# Shaping a minibinder for a Rhodopirellula flavodoxin-like protein

The starting design is a 64-residue minibinder that presents a three-stranded sheet and a helix to its target, a flavodoxin-like fold domain-containing protein from an unclassified Rhodopirellula.

Target sequence: MISSNRRPNEVKSYSTLAGIPFYNFGMPSGFKAYVDQIVRVGRTFDFHPDDPDSAYTPLVRGKRLIAVISRGDGGYGPGGRNEPLNHLDPHLRTVFSFIGVEQVEIVAAENDEHGGTALADSLDSARRRLLRLAGGRSVCRSEHG

Starting design: PSRYIATVVYERPDGTIVVRRREVEIDDPVEILLDIMVDPRDAALLSPPPPGSRLVAVFLRKED

In silico complex, binder last:
């Protein structure tokens, strides 16, 4: 058996990868405004107020959202010291589930305000989780199969 | 590298939002996203921000 050293594309075509800054314990006002535009029209669209030809384009439909949340402080994840203050993650899950996203996965990149090894460790952990979620498993060299 | 549709959402100082959609080729979408999450100014590589605006969200969806 000959194994391939080539790596598959880590983000599958049915997944959307997102990055959302965590500013103040909850959904930032600008992000909330964006969400309200999407929900008001009843669809998961990109909102393009400056481009009338493509003002609304579906972001995600019946697929998976993998959201990376950047946070200045840490401990906002399950079991963490600040979990009770995390009002963004539950709100994201509710909104995207309501508009039809089948699976919402949240990955945190914390300690941005602390920098140094705390940030580096958080980024390494986020990277490992993202690679696992995006790829799931190794693809053999035979994409011809 | 693969082709992605990048949607970049900015908020102006007056609270209005700007949503930009671009087709981009990305070799490593996880790394570019993590770079942006550490330094939101890197989102300009996907779409230049309006003056004084801040990043609200980035979405990357593989185009196929």
């Amino acid at each position: 058996m000959i194994s391939s050293n080539r790596r598959p594309n880590e983000v599958k075509s049915y997944s959307t990868l997102a990055g959302i800054p965590f500013y103040n314990f909850g959904m930032p006002s600008g992000f909330k405004a964006y969400v309200d535009q999407i929900v008001r029209v009843g669809r998961t669209f990109d909102f393009h107020p400056d481009d009338p030809d493509s003002a609304y384009t579906p972001l995600v439909r019946g697929k998976r959202l993998i959201a990376v949340i950047s946070r200045g402080d840490g401990g906002y994840g399950p079991g963490g010291r600040n979990e009770p203050l995390n009002h963004l993650d539950p709100h994201l899950r509710t909104v995207f589930s309501f508009i039809g996203v089948e699976q919402v996965e949240i990955v945190a990149a914390e300690n941005d305000e602390h920098g140094g090894t705390a940030l580096a460790d958080s980024l390494d952990s986020a990277r490992r989780r993202l690679l696992r979620l995006a790829g799931g498993r190794s693809v053999c060299r035979s994409e011809h199969g | 590298p693969s082709r992605y549709i990048a949607t970049v959402v900015y908020e102006r100082p007056d609270g209005t939002i700007v949503v930009r959609r671009r087709e981009v080729e990305i070799d490593d979408p996880v790394e570019i996203l993590l770079d942006i999450m550490v330094d939101p100014r890197d989102a300009a590589l996907l779409s230049p921000p309006p003056p004084g605006s801040r990043l609200v969200a980035v979405f990357l969806r593989k185009e196929d």

Binder strand 3 pairs with a target strand through backbone hydrogen bonds, V58 to target G19 and L60 to target L17. On one side of this pairing, the binder's sheet covers the target helix bearing G30, F31 and Y34. On the other, binder helix 1 rests against target L17, V68, R127 and L130.

All structures and binding changes here come from computer prediction rather than experiment. Each design mutates the binder and is compared with the parent, the best design up to that point.

## Strand 3 and helix 1

Design 1. What do V30D in helix 1 and V56P and L60A in strand 3 do to binding?

Prediction: The design ranks far worse, and no reliable complex emerges. In the parent, binder V30 lies against target L130, and V56 against target G30 and F31. Aspartate puts a charge on a nonpolar contact, and proline removes a backbone NH from a strand, so either could be responsible.

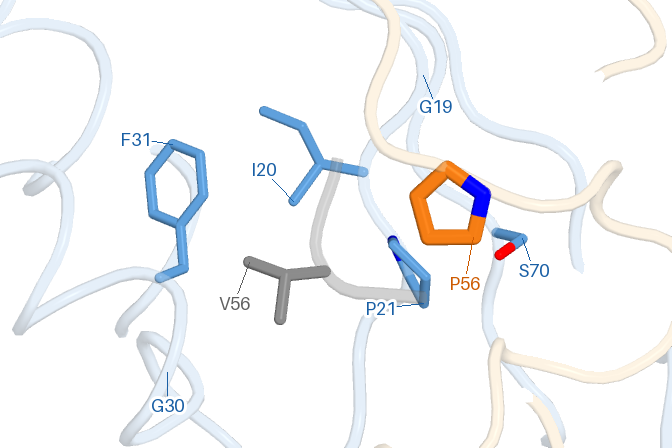
V56P, laid onto the parent's pose near target G30 and F31, with the old side chain gray, the new one orange and target residues blue. Only one of the repeated predictions is pictured each time, with dashes for its possible hydrogen bonds; the description keeps to bonds found in a majority of the models.

Design 2. How does the binder fare with L33M in helix 1 and L55I and L60R in strand 3?

Prediction: It is predicted to bind much worse, and its placement is uncertain. Binder L33 normally nestles among target L17, A18, G19 and V68, which a longer, unbranched methionine may fit poorly. The other two positions hydrogen-bond to the target through their backbones, and the blame cannot be divided.

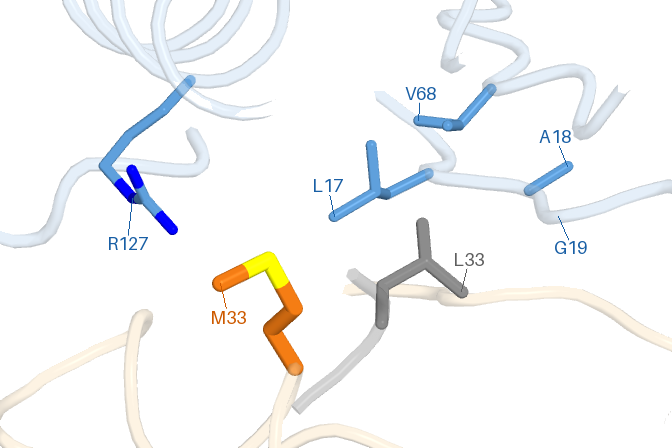
L33M, laid onto the parent's pose beside target L17, A18, G19 and V68.

Design 3. What follows from V9A, V58M and F59Y, all in the sheet?

Prediction: They are computed to be unfavorable. Binder M58 keeps the backbone bond to target G19, but the shortened A9 and the more polar Y59 both lose contact with target Y34. Thinner nonpolar cover over that ring is a plausible cause.

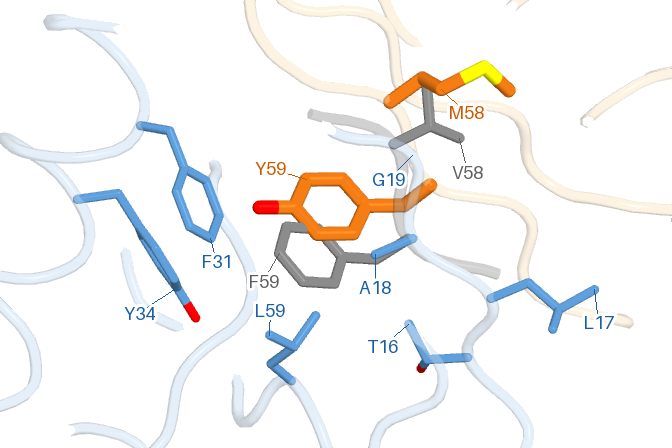
F59Y and V58M with target T16, A18, G19, Y34 and L59.

Design 4. What is the effect of E11T in strand 1 with L33W in helix 1?

Prediction: The pair is predicted to diminish binding sharply, leaving no dependable pose. Tryptophan may be too bulky for the leucine's place beside target V68, while threonine may be too short for the hydrogen bond that binder E11 makes to target S29.

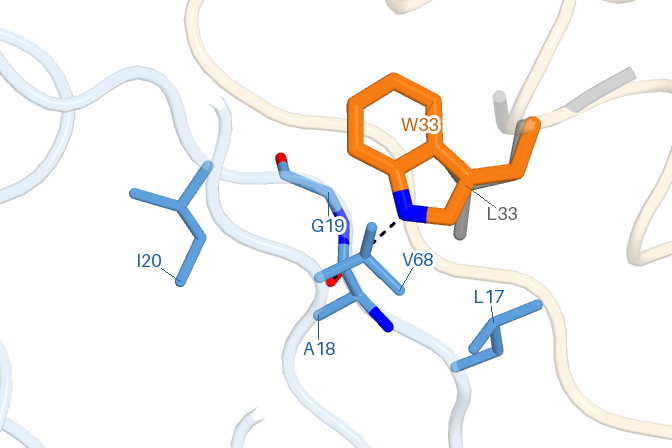
L33W with target L17, A18, G19 and V68.

## The rim of the interface

Design 5. How do E11Q and P29V, the latter at the start of helix 1, compare with the parent?

Prediction: This design ranks better and becomes the parent. The contacts do not explain why. Binder Q11 only grazes target S29 and G30, and V29 keeps target L17 but loses target V11. Shedding a charge or freeing the backbone from proline might help.

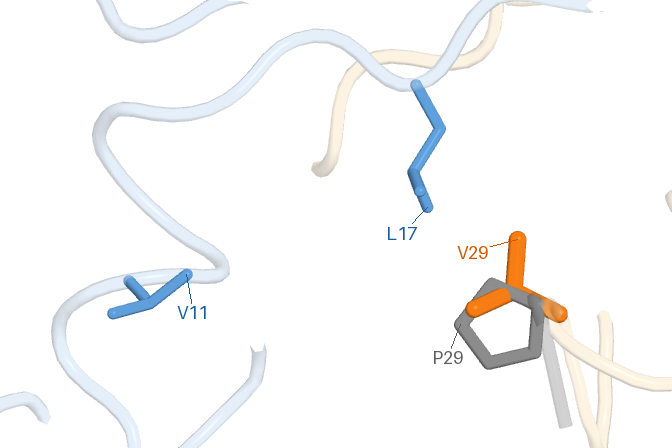
P29V next to target V11 and L17.

Design 6. What happens with P1M, I17E in strand 2 and K62F?

Prediction: Predicted binding is essentially unchanged, so the parent stays. Binder E17 still meets target G30 but gives up the isoleucine's contact with A33. Binder M1 has no lasting contact, and F62 merely brushes target R137. Position 17 appears to tolerate a charge.

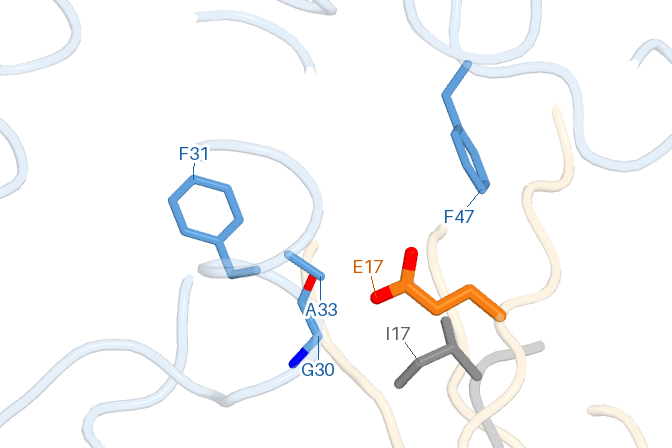
I17E near target G30, F31 and A33.

Design 7. And I17F together with L60V?

Prediction: The combination is predicted to bind worse. Binder F17 trades target G30 for Y34 and Q37, while V60 preserves the backbone bond. Meanwhile binder F59 loses target Y34, and L33 loses target A18 and V68. The new ring may gain at the rim by disturbing more central packing.

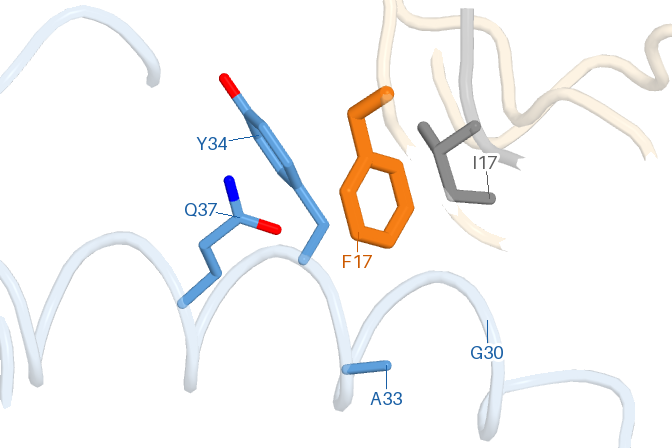
I17F among target G30, A33, Y34 and Q37.

Design 8. Where do E25L in strand 2, L33I and K62R leave the design?

Prediction: They are predicted to boost binding, and all three are carried forward. Binder I33 holds target L17, A18 and V68 and recovers G19, lost in design 5. Binder L25 makes no steady contact, and R62 sits near the like-charged target R6. A snugger fit from the compact, branched isoleucine is the likeliest explanation, though it is not tested alone.

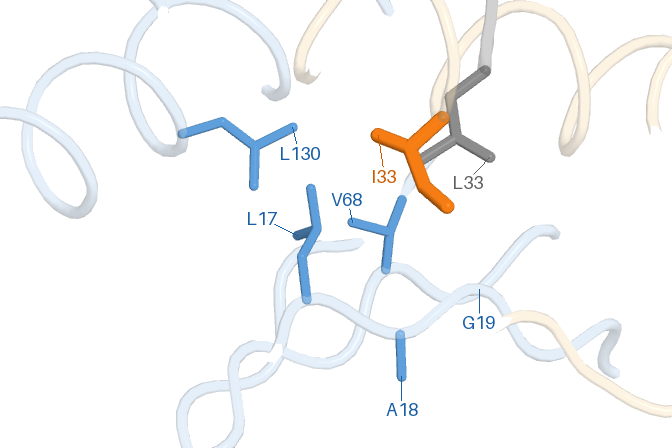
L33I against target L17, A18, G19 and V68.

Design 9. What comes of S2R in strand 1 and V56W?

Prediction: The result ranks worse. Binder R2 turns a hydrogen bond with target E10 into a salt bridge, but W56 touches target P28 and G30 and no longer F31. Glycine lets a neighbor approach closely, and a large ring may spoil the close fit valine achieves there.

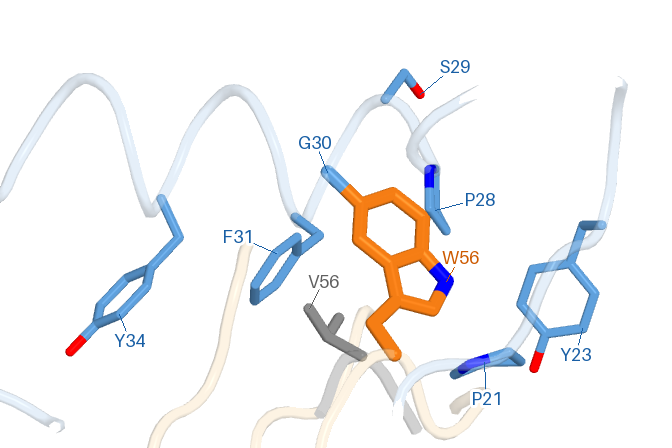
V56W beside target P28, G30 and F31.

## The periphery

Design 10. How do D28N in a loop, I32L in helix 1 and R54E in strand 3 affect the ranking?

Prediction: It hardly moves, and the parent is kept. Binder N28 loses the contact with target N9, E54 loses a hydrogen bond to target Y23, and position 32 stays clear of the target. These outer contacts seem dispensable.

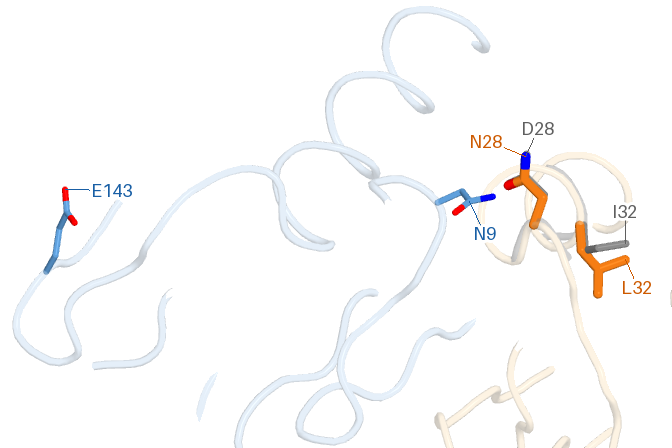
D28N and I32L with target N9 and E143.

Design 11. What about D35R in helix 1 and D42A in helix 2?

Prediction: They are computed to be neutral and are not retained. Neither position engages the target before or after, which may be why even a charge reversal matters little.

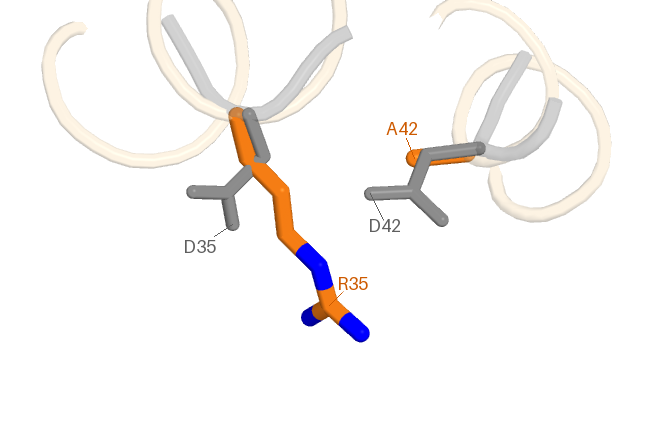
D35R and D42A, with no target residue near enough to draw.

Design 12. What do I5R in strand 1 and A44G in helix 2 bring?

Prediction: The design is predicted to bind better and takes over as parent. Binder I5 only skims target D50, and neither new residue makes a steady contact. However, the binder shifts, and its Q11 now lies against target G30, hydrogen-bonding to that residue's backbone and to target S29. The benefit appears to be indirect.

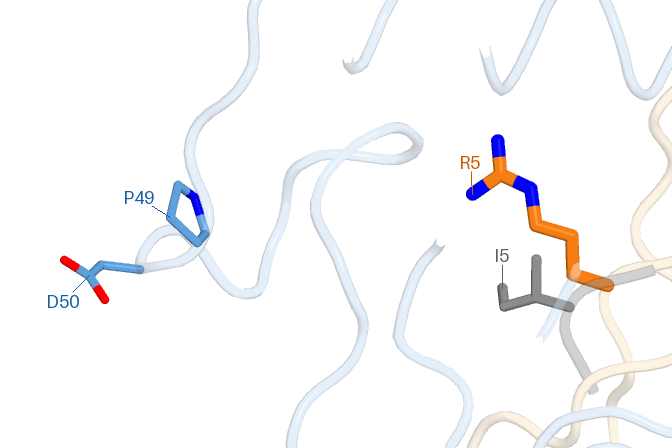
I5R near target P49 and D50.

## The sheet face

Design 13. What is the outcome of Q11R with V19A in strand 2?

Prediction: These mutations are predicted to diminish binding. Binder R11 keeps the bond to target S29 but loses hold of G30, and A19 scarcely reaches target Y34, which valine covers. As with V9A, trimming a valine over that ring accompanies a decline.

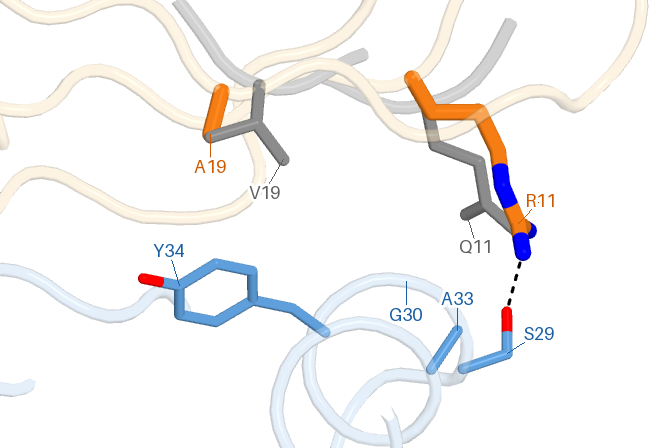
Q11R and V19A with target S29, G30 and Y34.

Design 14. How does D35R fare when joined by A57M in strand 3?

Prediction: The pair is computed to be strongly unfavorable. Binder A57 touches target F31, and methionine extends to Y34 as well, but the binder moves and its I17 and V19 both lose that tyrosine. Since D35R is tolerated in design 11, crowding by methionine is the probable cause.

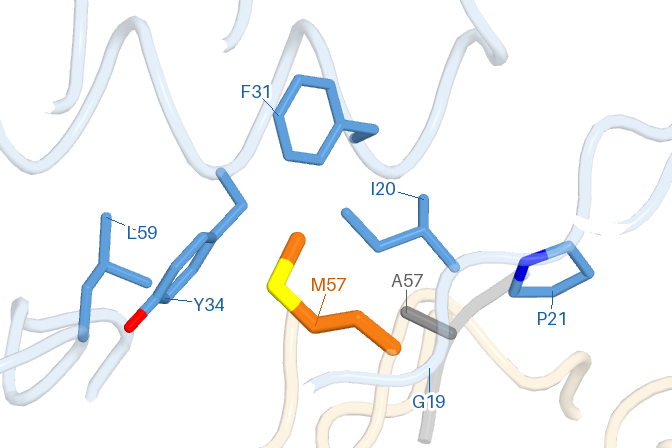
A57M beside target F31 and Y34.

Design 15. What results from V58M and R62E in strand 3?

Prediction: The design ranks about level with the parent, which stays. Binder M58 keeps both the backbone bond and the packing at target G19, while E62 lightly touches target K12 and S13. This suggests that the decline in design 3 comes from V9A or F59Y.

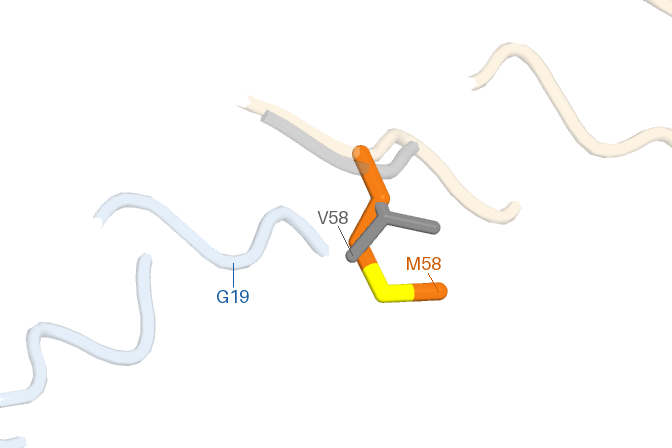
V58M at target G19.

Design 16. And R54L with V56Y, on the same strand?

Prediction: Binding is predicted to be worse. Binder L54 still rests on target Y23. Binder Y56 gains a hydrogen bond to target S29 but, like tryptophan, loses F31. The pose shifts, costing binder Q11 its hydrogen bonds and V9 its contact with target Y34. Again an aromatic ring seems too large here.

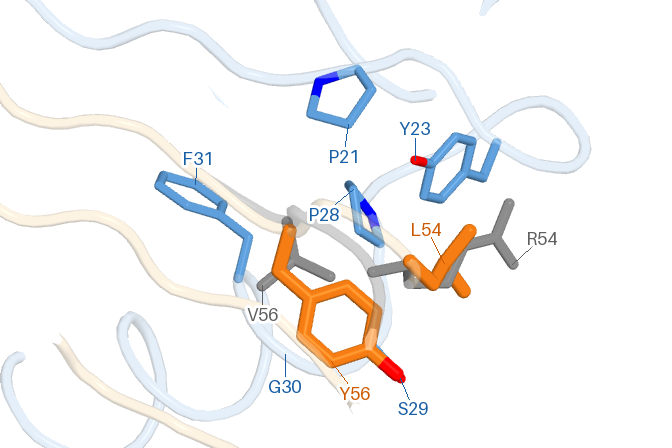
V56Y and R54L with target Y23, P28, S29, G30 and F31.

Design 17. What do L55Y and R61Q do to strand 3?

Prediction: They rank far worse. The local contacts offer no explanation: binder Y55 keeps its backbone bond to target Y23, and Q61 swaps a like-charge approach to target K63 for a hydrogen bond to target T16. Farther off, binder Q11 loses target S29 and G30, which may contribute.

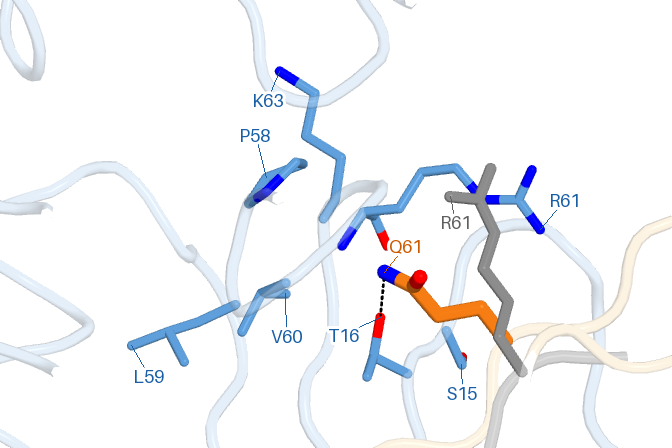
R61Q near target T16, R61 and K63.

Design 18. How does the binder respond to R21Q in strand 2 and V58W?

Prediction: It is predicted to bind much worse. Binder Q21 just grazes target S54. Binder W58 keeps the backbone bond and spreads over target L17, A18 and G19, but the pose shifts and Q11 again lets go. A rigid ring may pry the surfaces apart where a flexible methionine can adapt.

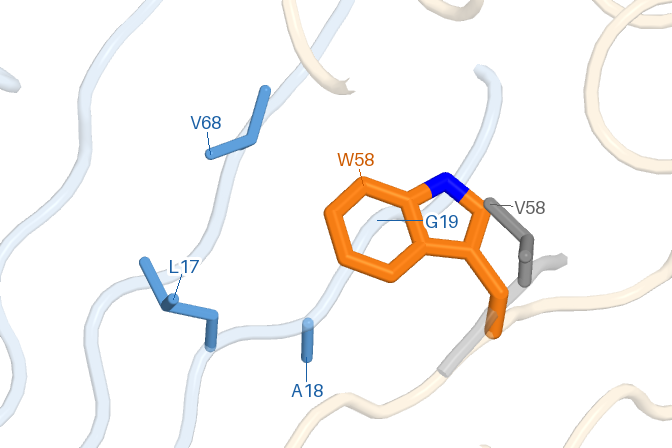
V58W over target L17, A18 and G19.

## What the target wants

The best design is design 12, which carries I5R, E11Q, E25L, P29V, L33I, A44G and K62R. It ranks far better than the start, and its interface is predicted with confidence.

Final design: PSRYRATVVYQRPDGTIVVRRREVLIDDVVEIILDIMVDPRDAGLLSPPPPGSRLVAVFLRRED

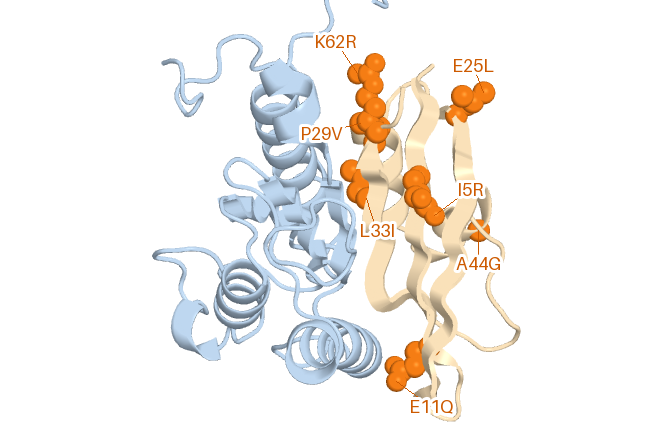
The final complex, with the target pale blue, the binder pale orange and side chains that differ from the start as orange spheres.

The predictions favor a binder that pairs its backbone with target L17 and G19 and packs closely on both sides. In helix 1, they favor a branched aliphatic residue at 33, with isoleucine in the best design, supported by V30, L34 and M37 and by E31's salt bridge to target R127. On the sheet, they favor a small valine at 56 and alanine at 57 against target F31, and V9, V19 and F59 around target Y34. Glutamine at binder position 11 suits target S29 and G30, while position 58 accepts valine or methionine.

Because the mutations come in groups, these preferences are inferences. The things to avoid appear to be aromatic bulk at binder positions 17, 33, 56 and 58, methionine at 33 or 57, proline in the pairing strand, and shorter side chains over target Y34. An added contact is little help when it displaces the packing around it.